Biochemist: The target is a carboxypeptidase regulatory-like domain-containing protein from Adhaeretor mobilis.

Target sequence: MSLRTLLFCALGCVAPLGGCADENAVGRFAVSGTVAYDGQQITNGTIDLIPANGFDGKSAGAKIIDGRYEIPQLEGPEQGPYLVMIVANRPSGKRVPADEGSSELVDVPEQYIPSIYNDRTTLKAEISGDRDDLNFDLEKPKQTRRRR

Starting minibinder: QVSPLILFYAKHPSRYIKRISPEYASKMERLAKNPKKLKQLAVLWRLLQELGIIDHEIKVAAFKEFKKYAEKQ

Predicted starting complex, target first:
């Protein structure tokens, strides 16, 4: 076959930086950050990323340890909108048997994060790539507008 | 000690958890149906999360089912 075709395509095919090059091999992203409640880091909890309504993405989650969480790429969220569910536990000081008939007593965990950050979450995150700054500084729920 | 979401899921464990751990699913259901055992349910829920048996996929599914239930109440 003839090879007399001139190769002007290099400049005419300006490599668009935003082409299909942004898709990673697994389509999932590494996500990490910090979590605090009422100005105090959450030392023992979990964070879960729930695909928002109408988004068919993969869920993701991690433990929160000493105010930080890390979700590795292979287990991470996909690009899209997520709801965020955060819970945290602390020792209650109450003890119950570890299992039916057990003589070993264990502490009952106390979950202390308000339901607007978990069961009834209002937290959202938009995922568009890897990030290490997806932070949540949770506040106590606002009271009604009564003066106190 | 257990949230309404946890209690709802524990009373009606998913088919998935019944397949992979039928003994824990049964235990969770027994504890959830006894108001005097909800502290033990809180302990079991934490243990199952530590073991990876209740993972983020199960928690997401539970959240979605509970949201449907809560809207009907």
């Amino acid at each position: 076959m003839s090879l007399r075709t001139l190769l002007f395509c290099a400049l005419g095919c300006v490599a668009p930086l935003g082409g299909c090059a942004d898709e990673n091999a697994v389509g999932r992203f590494a996500v990490s950050g910090t979590v605090a409640y009422d100005g105090q880091q959450i030392t023992n909890g979990t964070i879960d990323l729930i695909p928002a309504n109408g988004f068919d993405g993969k869920s993701a989650g991690a433990k929160i340890i000493d105010g930080r969480y890390e979700i590795p790429q292979l287990e991470g969220p996909e690009q899209g909108p997520y709801l965020v569910m955060i819970v945290a536990n602390r020792p209650s000081g109450k003890r119950v048997p570890a299992d039916e008939g057990s003589s070993e007593l264990v502490d009952v965990p106390e979950q202390y994060i308000p339901s607007i950050y978990n069961d009834r979450t209002t937290l959202k995150a938009e995922i568009s790539g890897d990030r290490d700054d997806l932070n949540f500084d949770l506040e106590k729920p606002k009271q009604t507008r009564r003066r106190r | 000690q257990v949230s309404p979401l946890i209690l709802f899921y524990a009373k009606h464990p998913s088919r998935y958890i019944k397949r992979i751990s039928p003994e824990y699913a049964s235990k969770m259901e027994r504890l959830a149906k006894n108001p005097k055992k909800l502290k033990q349910l809180a302990v079991l829920w934490r243990l199952l999360q530590e073991l990876g048996i209740i993972d983020h996929e199960i928690k997401v599914a539970a959240f979605k089912e509970f949201k449907k239930y809560a809207e009907k109440q």

Structural biologist: All structures and binding effects here come from computed models of the complex, not from measurements.

Biochemist: What does F8H/L38K/A42G do to the starting binder?

Structural biologist: It is predicted to weaken binding greatly. Positions 8 and 38 make no lasting target contact before or after, but glycine removes the methyl group Ala42 rests against the target's Pro109, and may loosen helix 4. The binder shifts, losing its salt bridges to the target's Asp99 and Glu100.

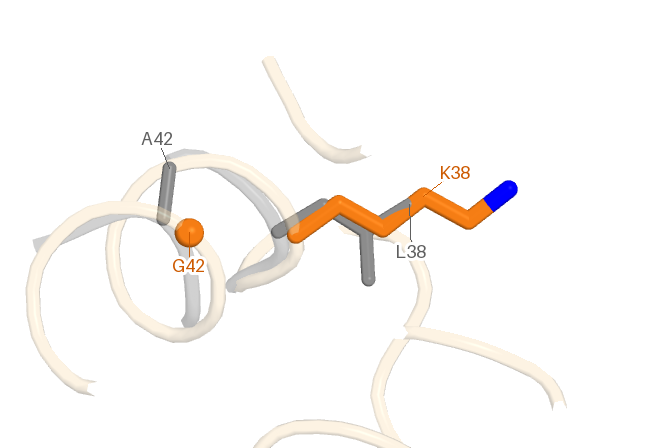
A42G and L38K, with the old binder laid onto the new pose, old side chains gray and new ones orange; target residues, blue in close-ups, are too distant to appear. In every panel, a dashed line is a polar contact in that particular model; the discussion ignores those that don't recur across predictions.

Biochemist: And K39R/F63V/K64R?

Structural biologist: That variant is far less likely to bind, by the model, and has no reliable placement. The binder's Phe63 had filled a largely hydrophobic patch formed by the target's Ile50, Leu83 and Thr121. Valine may be too small for it, though either arginine could contribute.

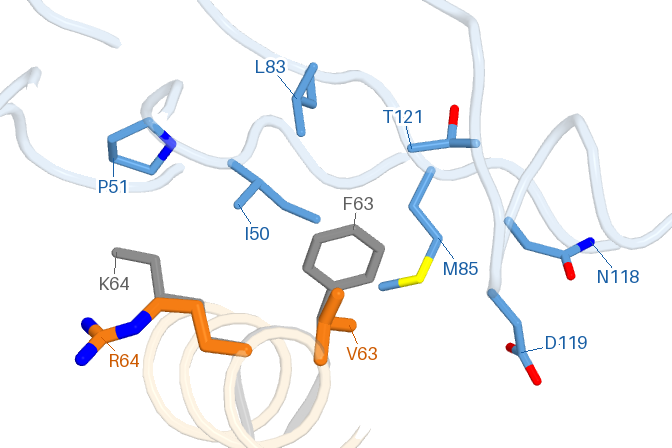
F63V and K64R overlaid on the earlier pose, near target Ile50, Leu83 and Thr121.

Biochemist: How does Q40V/Q49N/H56Q fare?

Structural biologist: Predicted binding weakens sharply, leaving the pose uncertain. The binder's Gln40 lay against target Val96, and its His56 against target Ser59, Ala60 and Gly61, while Gln49 made no stable contact. Perhaps a flat ring suits those small residues better than glutamine.

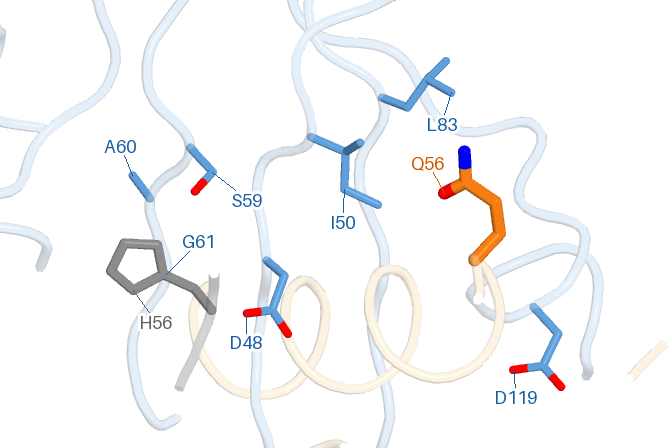
H56Q overlaid on the earlier pose, beside target Ser59, Ala60 and Gly61.

Biochemist: What about P4E/R46Q?

Structural biologist: This pair is predicted to strengthen binding and becomes the current lead. In helix 1, Pro4 only grazed the target's Asp119; Glu4 makes a backbone hydrogen bond to it and a salt bridge with target Arg120. Gln46 keeps the arginine's contact with target Pro109, and the binder's Phe66 now meets Asp119. The new charge pair is a plausible cause, though not isolated.

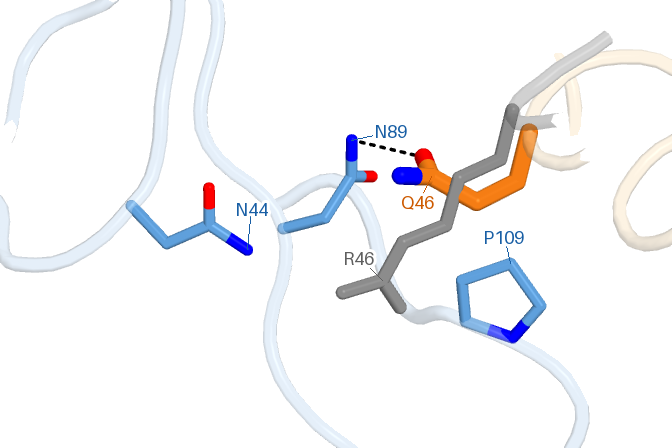
R46Q with target Asn44, Asn89 and Pro109.

Biochemist: On that background, E4Y/K39F/Q46T?

Structural biologist: By the model, it is much less likely to bind. Tyr4 keeps the backbone hydrogen bond but loses the bridge to target Arg120, and the shorter Thr46 hardly reaches target Pro109. Phe39 lies against the target's Lys94 and Val108 but gives up Val96.

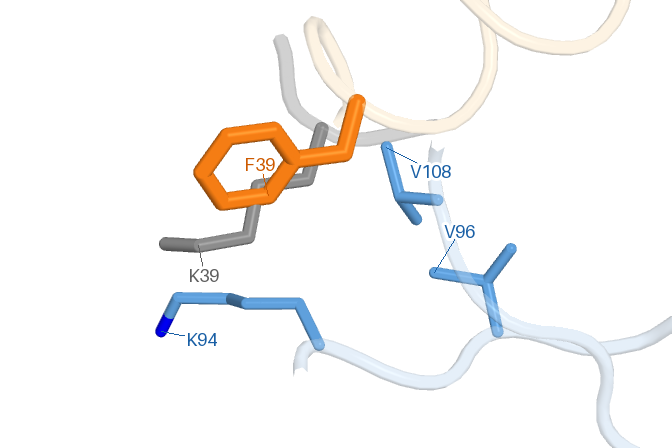
K39F among target Lys94, Val96 and Val108.

Biochemist: What happens with Q40K/E57R/F66G?

Structural biologist: Binding is predicted to weaken drastically, with no dependable pose. Gly66 removes a ring that touched the target's Asp119 and Arg120, and could destabilize helix 5. The other mutations add positive charge near target Val96 and Ser59, so the cause is unresolved.

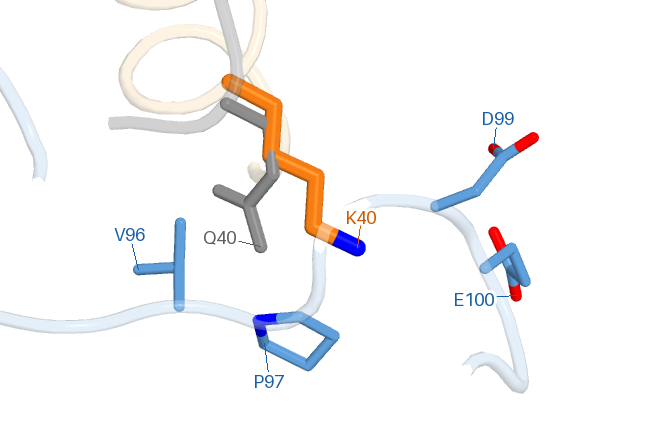
Q40K near target Val96, Pro97, Asp99 and Glu100.

Biochemist: And Q1Y/Q40I?

Structural biologist: It is predicted to weaken binding. Where Gln1 only brushed the target, Tyr1 hydrogen-bonds to its Lys94 and leans on its Val108. Ile40 retains the contact with target Val96, and the binder's Lys37 gains a salt bridge to target Glu100. These contacts don't explain the decline.

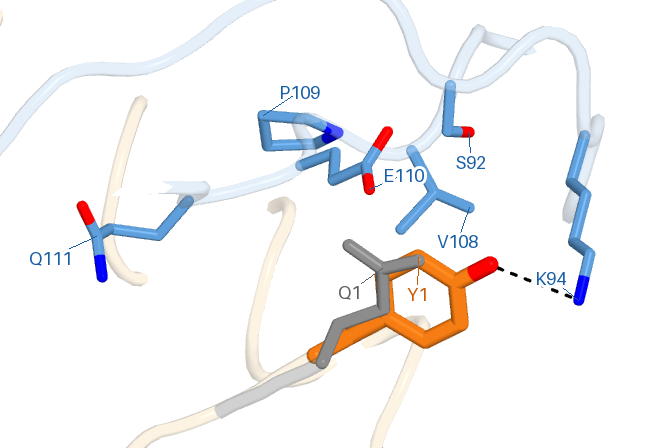
Q1Y near target Lys94, Val108 and Pro109.

Biochemist: What does K39E/K59R/V60A give?

Structural biologist: It is more likely to bind, by the model, and becomes the current lead. The binder's Lys39 sat near the target's Lys94, positive against positive; Glu39 forms a salt bridge there instead. Arg59 preserves the bridge to target Asp48, and Ala60 still touches target Ile50. The binder's Phe63 also reaches target Met85, and His56 hydrogen-bonds to target Ser59. Relieving repulsion may help, but the mutations share the credit.

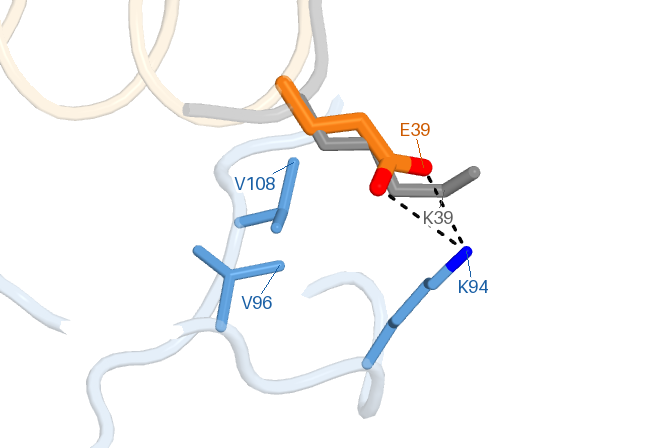
K39E with target Lys94, Val96 and Val108.

Biochemist: Then E39Q/Q40L?

Structural biologist: Predicted binding is essentially unchanged, so the current lead stays. Gln39 loses the salt bridge but still lies against the target's Lys94 and Val108, while Leu40 makes fuller contact with its Val96. Either the leucine compensates, or avoiding repulsion matters more than pairing charges.

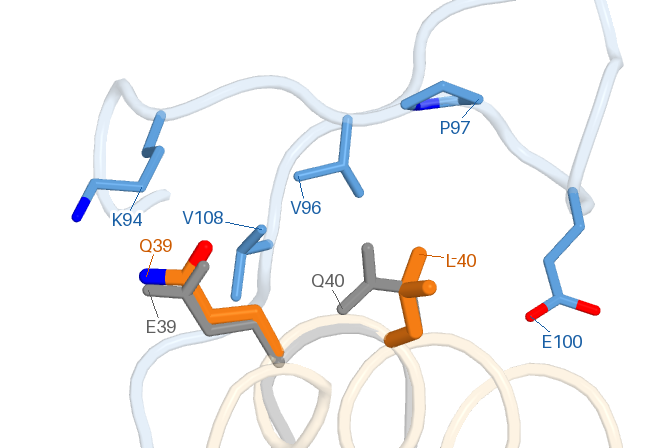
E39Q and Q40L near target Lys94, Val96 and Val108.

Biochemist: How about E39L/E57Q?

Structural biologist: This variant is far less likely to bind, by the model, which cannot place it reliably. Leucine cannot pair with target Lys94, and Glu57 had only skimmed target Ser59. Since the Gln39 variant managed without the bridge, polarity at 39 may matter, or losing both negative charges may hurt.

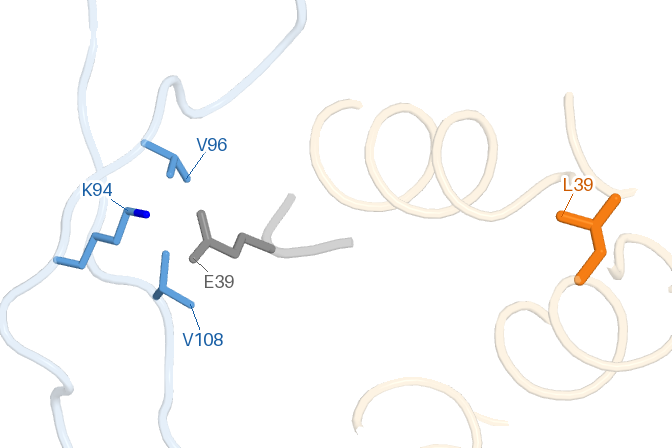
E39L overlaid on the earlier pose, near target Lys94, Val96 and Val108.

Biochemist: And E57K/R59D/K67R?

Structural biologist: A large weakening of binding is predicted, and the pose is unresolved. Asp59 replaces the arginine that paired with the target's Asp48, probably turning attraction into repulsion. Binder positions 57 and 67 had only glancing contacts, though their mutations cannot be excluded.

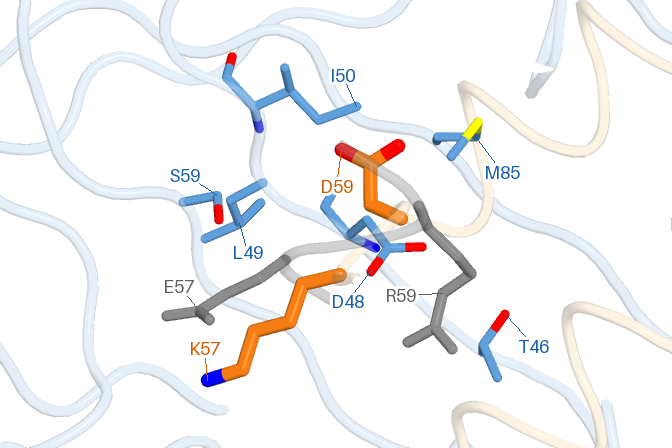
R59D and E57K overlaid on the earlier pose, near target Thr46, Asp48 and Ser59.

Biochemist: What comes of Q46E/A60S?

Structural biologist: It is about as likely to bind as the current lead, by the model, and is not kept. Glu46 stays against target Pro109 and adds a hydrogen bond to target Asn89. Serine, small like alanine, still fits against target Ile50.

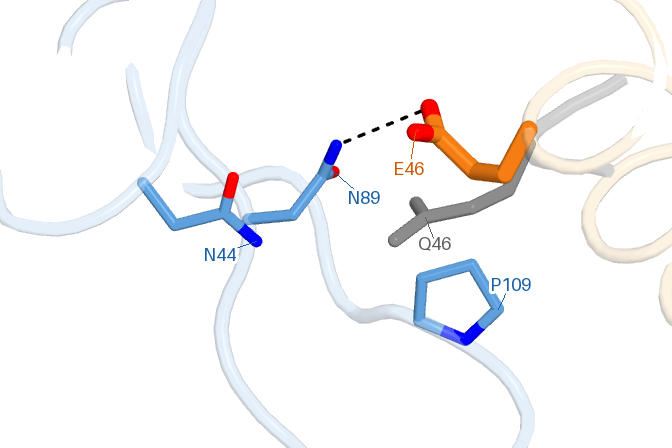
Q46E with target Asn44, Asn89 and Pro109.

Biochemist: What about E4D/Q46N/R59H?

Structural biologist: Together they are predicted to weaken binding. Asp4 keeps the charge but loses the bridge to target Arg120, presumably for lack of reach. His59 trades the salt bridge with target Asp48 for a hydrogen bond. Asn46 gains a hydrogen bond to target Asn89, but the binder's Ala42 leaves target Pro109.

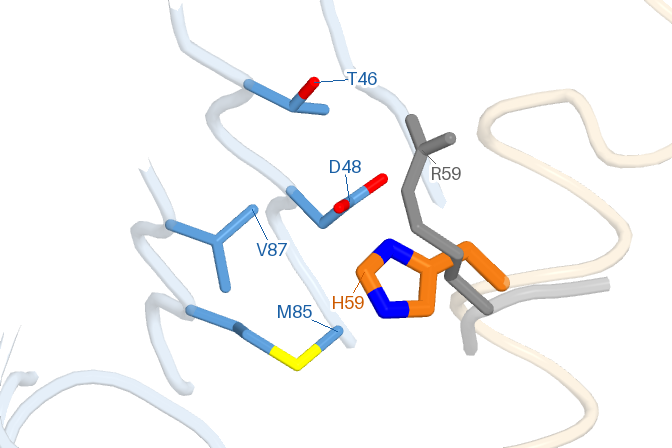
R59H near target Thr46, Asp48 and Met85.

Biochemist: And R30F/A42P?

Structural biologist: Binding becomes much less likely, by the model, and no trustworthy pose emerges. Phenylalanine cannot replace Arg30's salt bridge from helix 3 to target Glu100. Proline, lacking a backbone amide hydrogen, may distort helix 4 where it meets target Pro109.

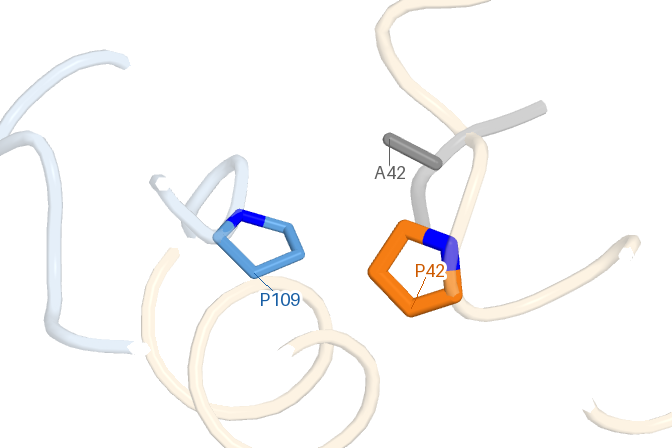
A42P overlaid on the earlier pose, beside target Pro109.

Biochemist: How does L5K/E50A/A60Q do?

Structural biologist: It is predicted to weaken binding severely, without a settled pose. The binder's Leu5 nestled against target Asp119, while its Glu50 scarcely met target Lys63. Glutamine at 60 may crowd target Ile50, where valine, alanine and serine fit, though losing the leucine could matter too.

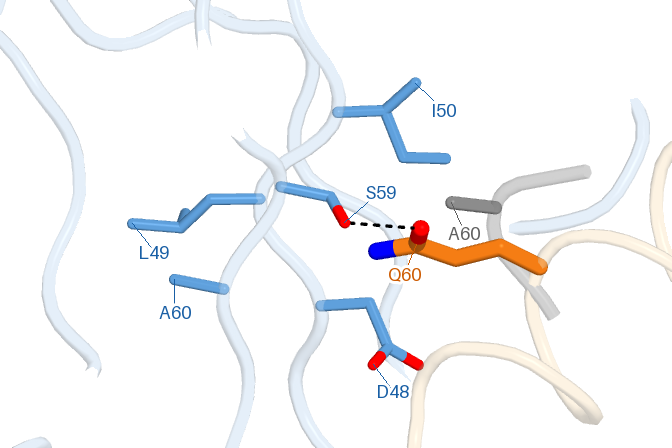
A60Q near target Asp48, Ile50 and Ser59.

Biochemist: What of A42M/Q46E?

Structural biologist: Predicted binding holds level, and the current lead remains. Met42 contacts target Pro109 as alanine did, so there appears to be room for a longer hydrophobic side chain. Glu46 again hydrogen-bonds to target Asn89 without a net gain.

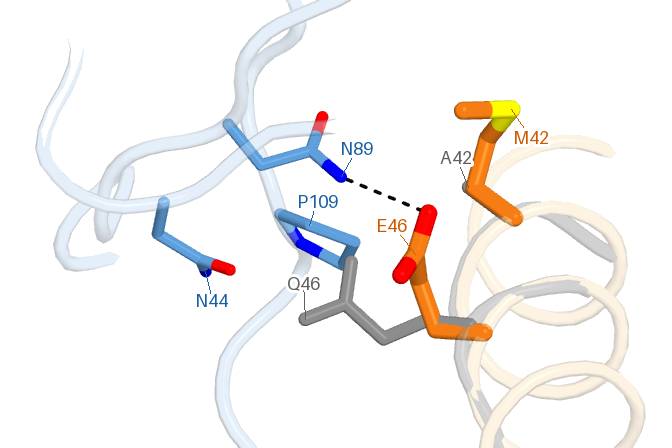
Q46E and A42M near target Asn89 and Pro109.

Biochemist: And F63Y/F66L?

Structural biologist: The model finds it neither more nor less likely to bind, so it is not carried forward. Tyr63 covers the same target residues as phenylalanine: Ile50, Leu83, Met85 and Thr121. Leu66 loses contact with target Asp119, but the binder's Lys67 hydrogen-bonds to that residue's backbone, perhaps compensating.

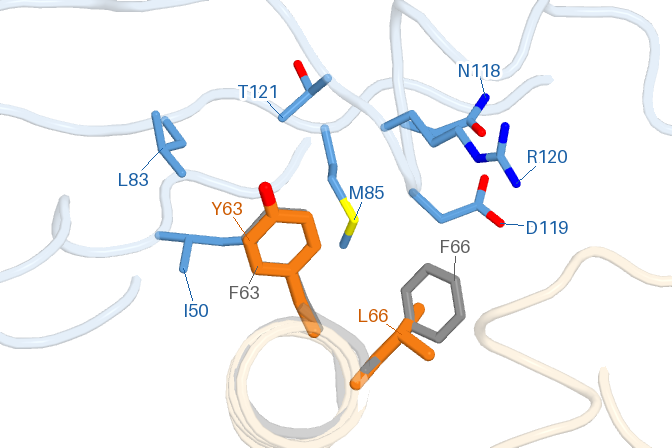
F63Y and F66L near target Ile50, Leu83, Met85 and Asp119.

Biochemist: What does Q1I/R30W/A42E do?

Structural biologist: It is predicted to weaken binding markedly, and its placement is unreliable. Gln1 had no persistent contact to lose. Trp30 cannot form the salt bridge to target Glu100, and Glu42 would put a charge against the target's nonpolar Pro109. Either could be responsible.

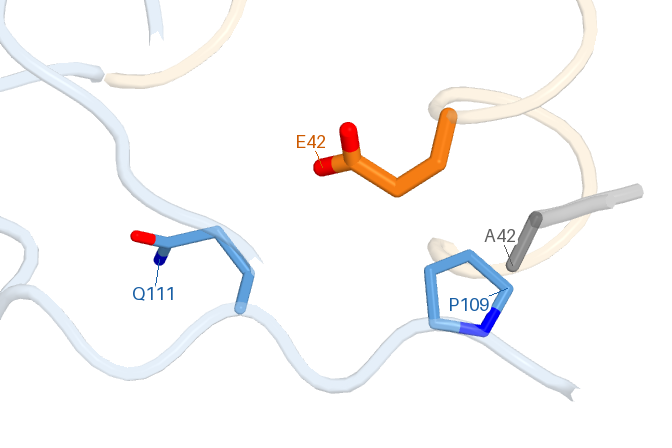
A42E overlaid on the earlier pose, near target Pro109 and Gln111.

Biochemist: Which design is best overall?

Structural biologist: The one combining P4E/R46Q with K39E/K59R/V60A. It is far more likely to bind than the start, by the model, and its interface is predicted with confidence.

Final sequence: QVSELILFYAKHPSRYIKRISPEYASKMERLAKNPKKLEQLAVLWQLLQELGIIDHEIRAAAFKEFKKYAEKQ

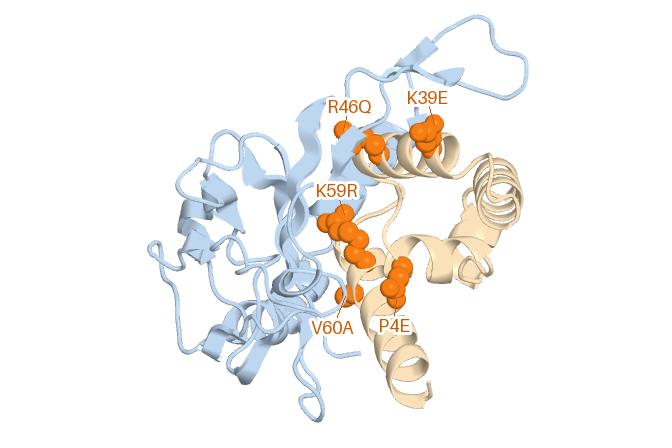
The final complex, with the target pale blue, the binder pale orange and side chains that differ from the start as orange spheres.

Biochemist: So what does this target want from a binder?

Structural biologist: The predictions favor hydrophobic contacts flanked by matched charges, though no mutation appears alone. On helix 5, they favor an aromatic ring at 63 over the target's Ile50, Leu83 and Met85, a small residue at 60, and His56 beside target Ser59 to Gly61. On helix 4, they favor alanine or methionine at 42 and glutamine or glutamate at 46 against target Pro109, with Val43 against target Val106 and Val108.

Around these, the binder's Ser3 and Leu5 hold target Asp119. The favored charge pairs, binder first, are Glu4 with Arg120, Lys27 with Asp99, Arg30 with Glu100 and Arg59 with Asp48. Position 39 suits glutamate, or perhaps glutamine, facing target Lys94.

The predictions argue against positive or hydrophobic residues at 39, glycine, proline or glutamate at 42, aromatics at 30, an acid at 59, a long side chain at 60 and a small one at 63, and against shortening Glu4.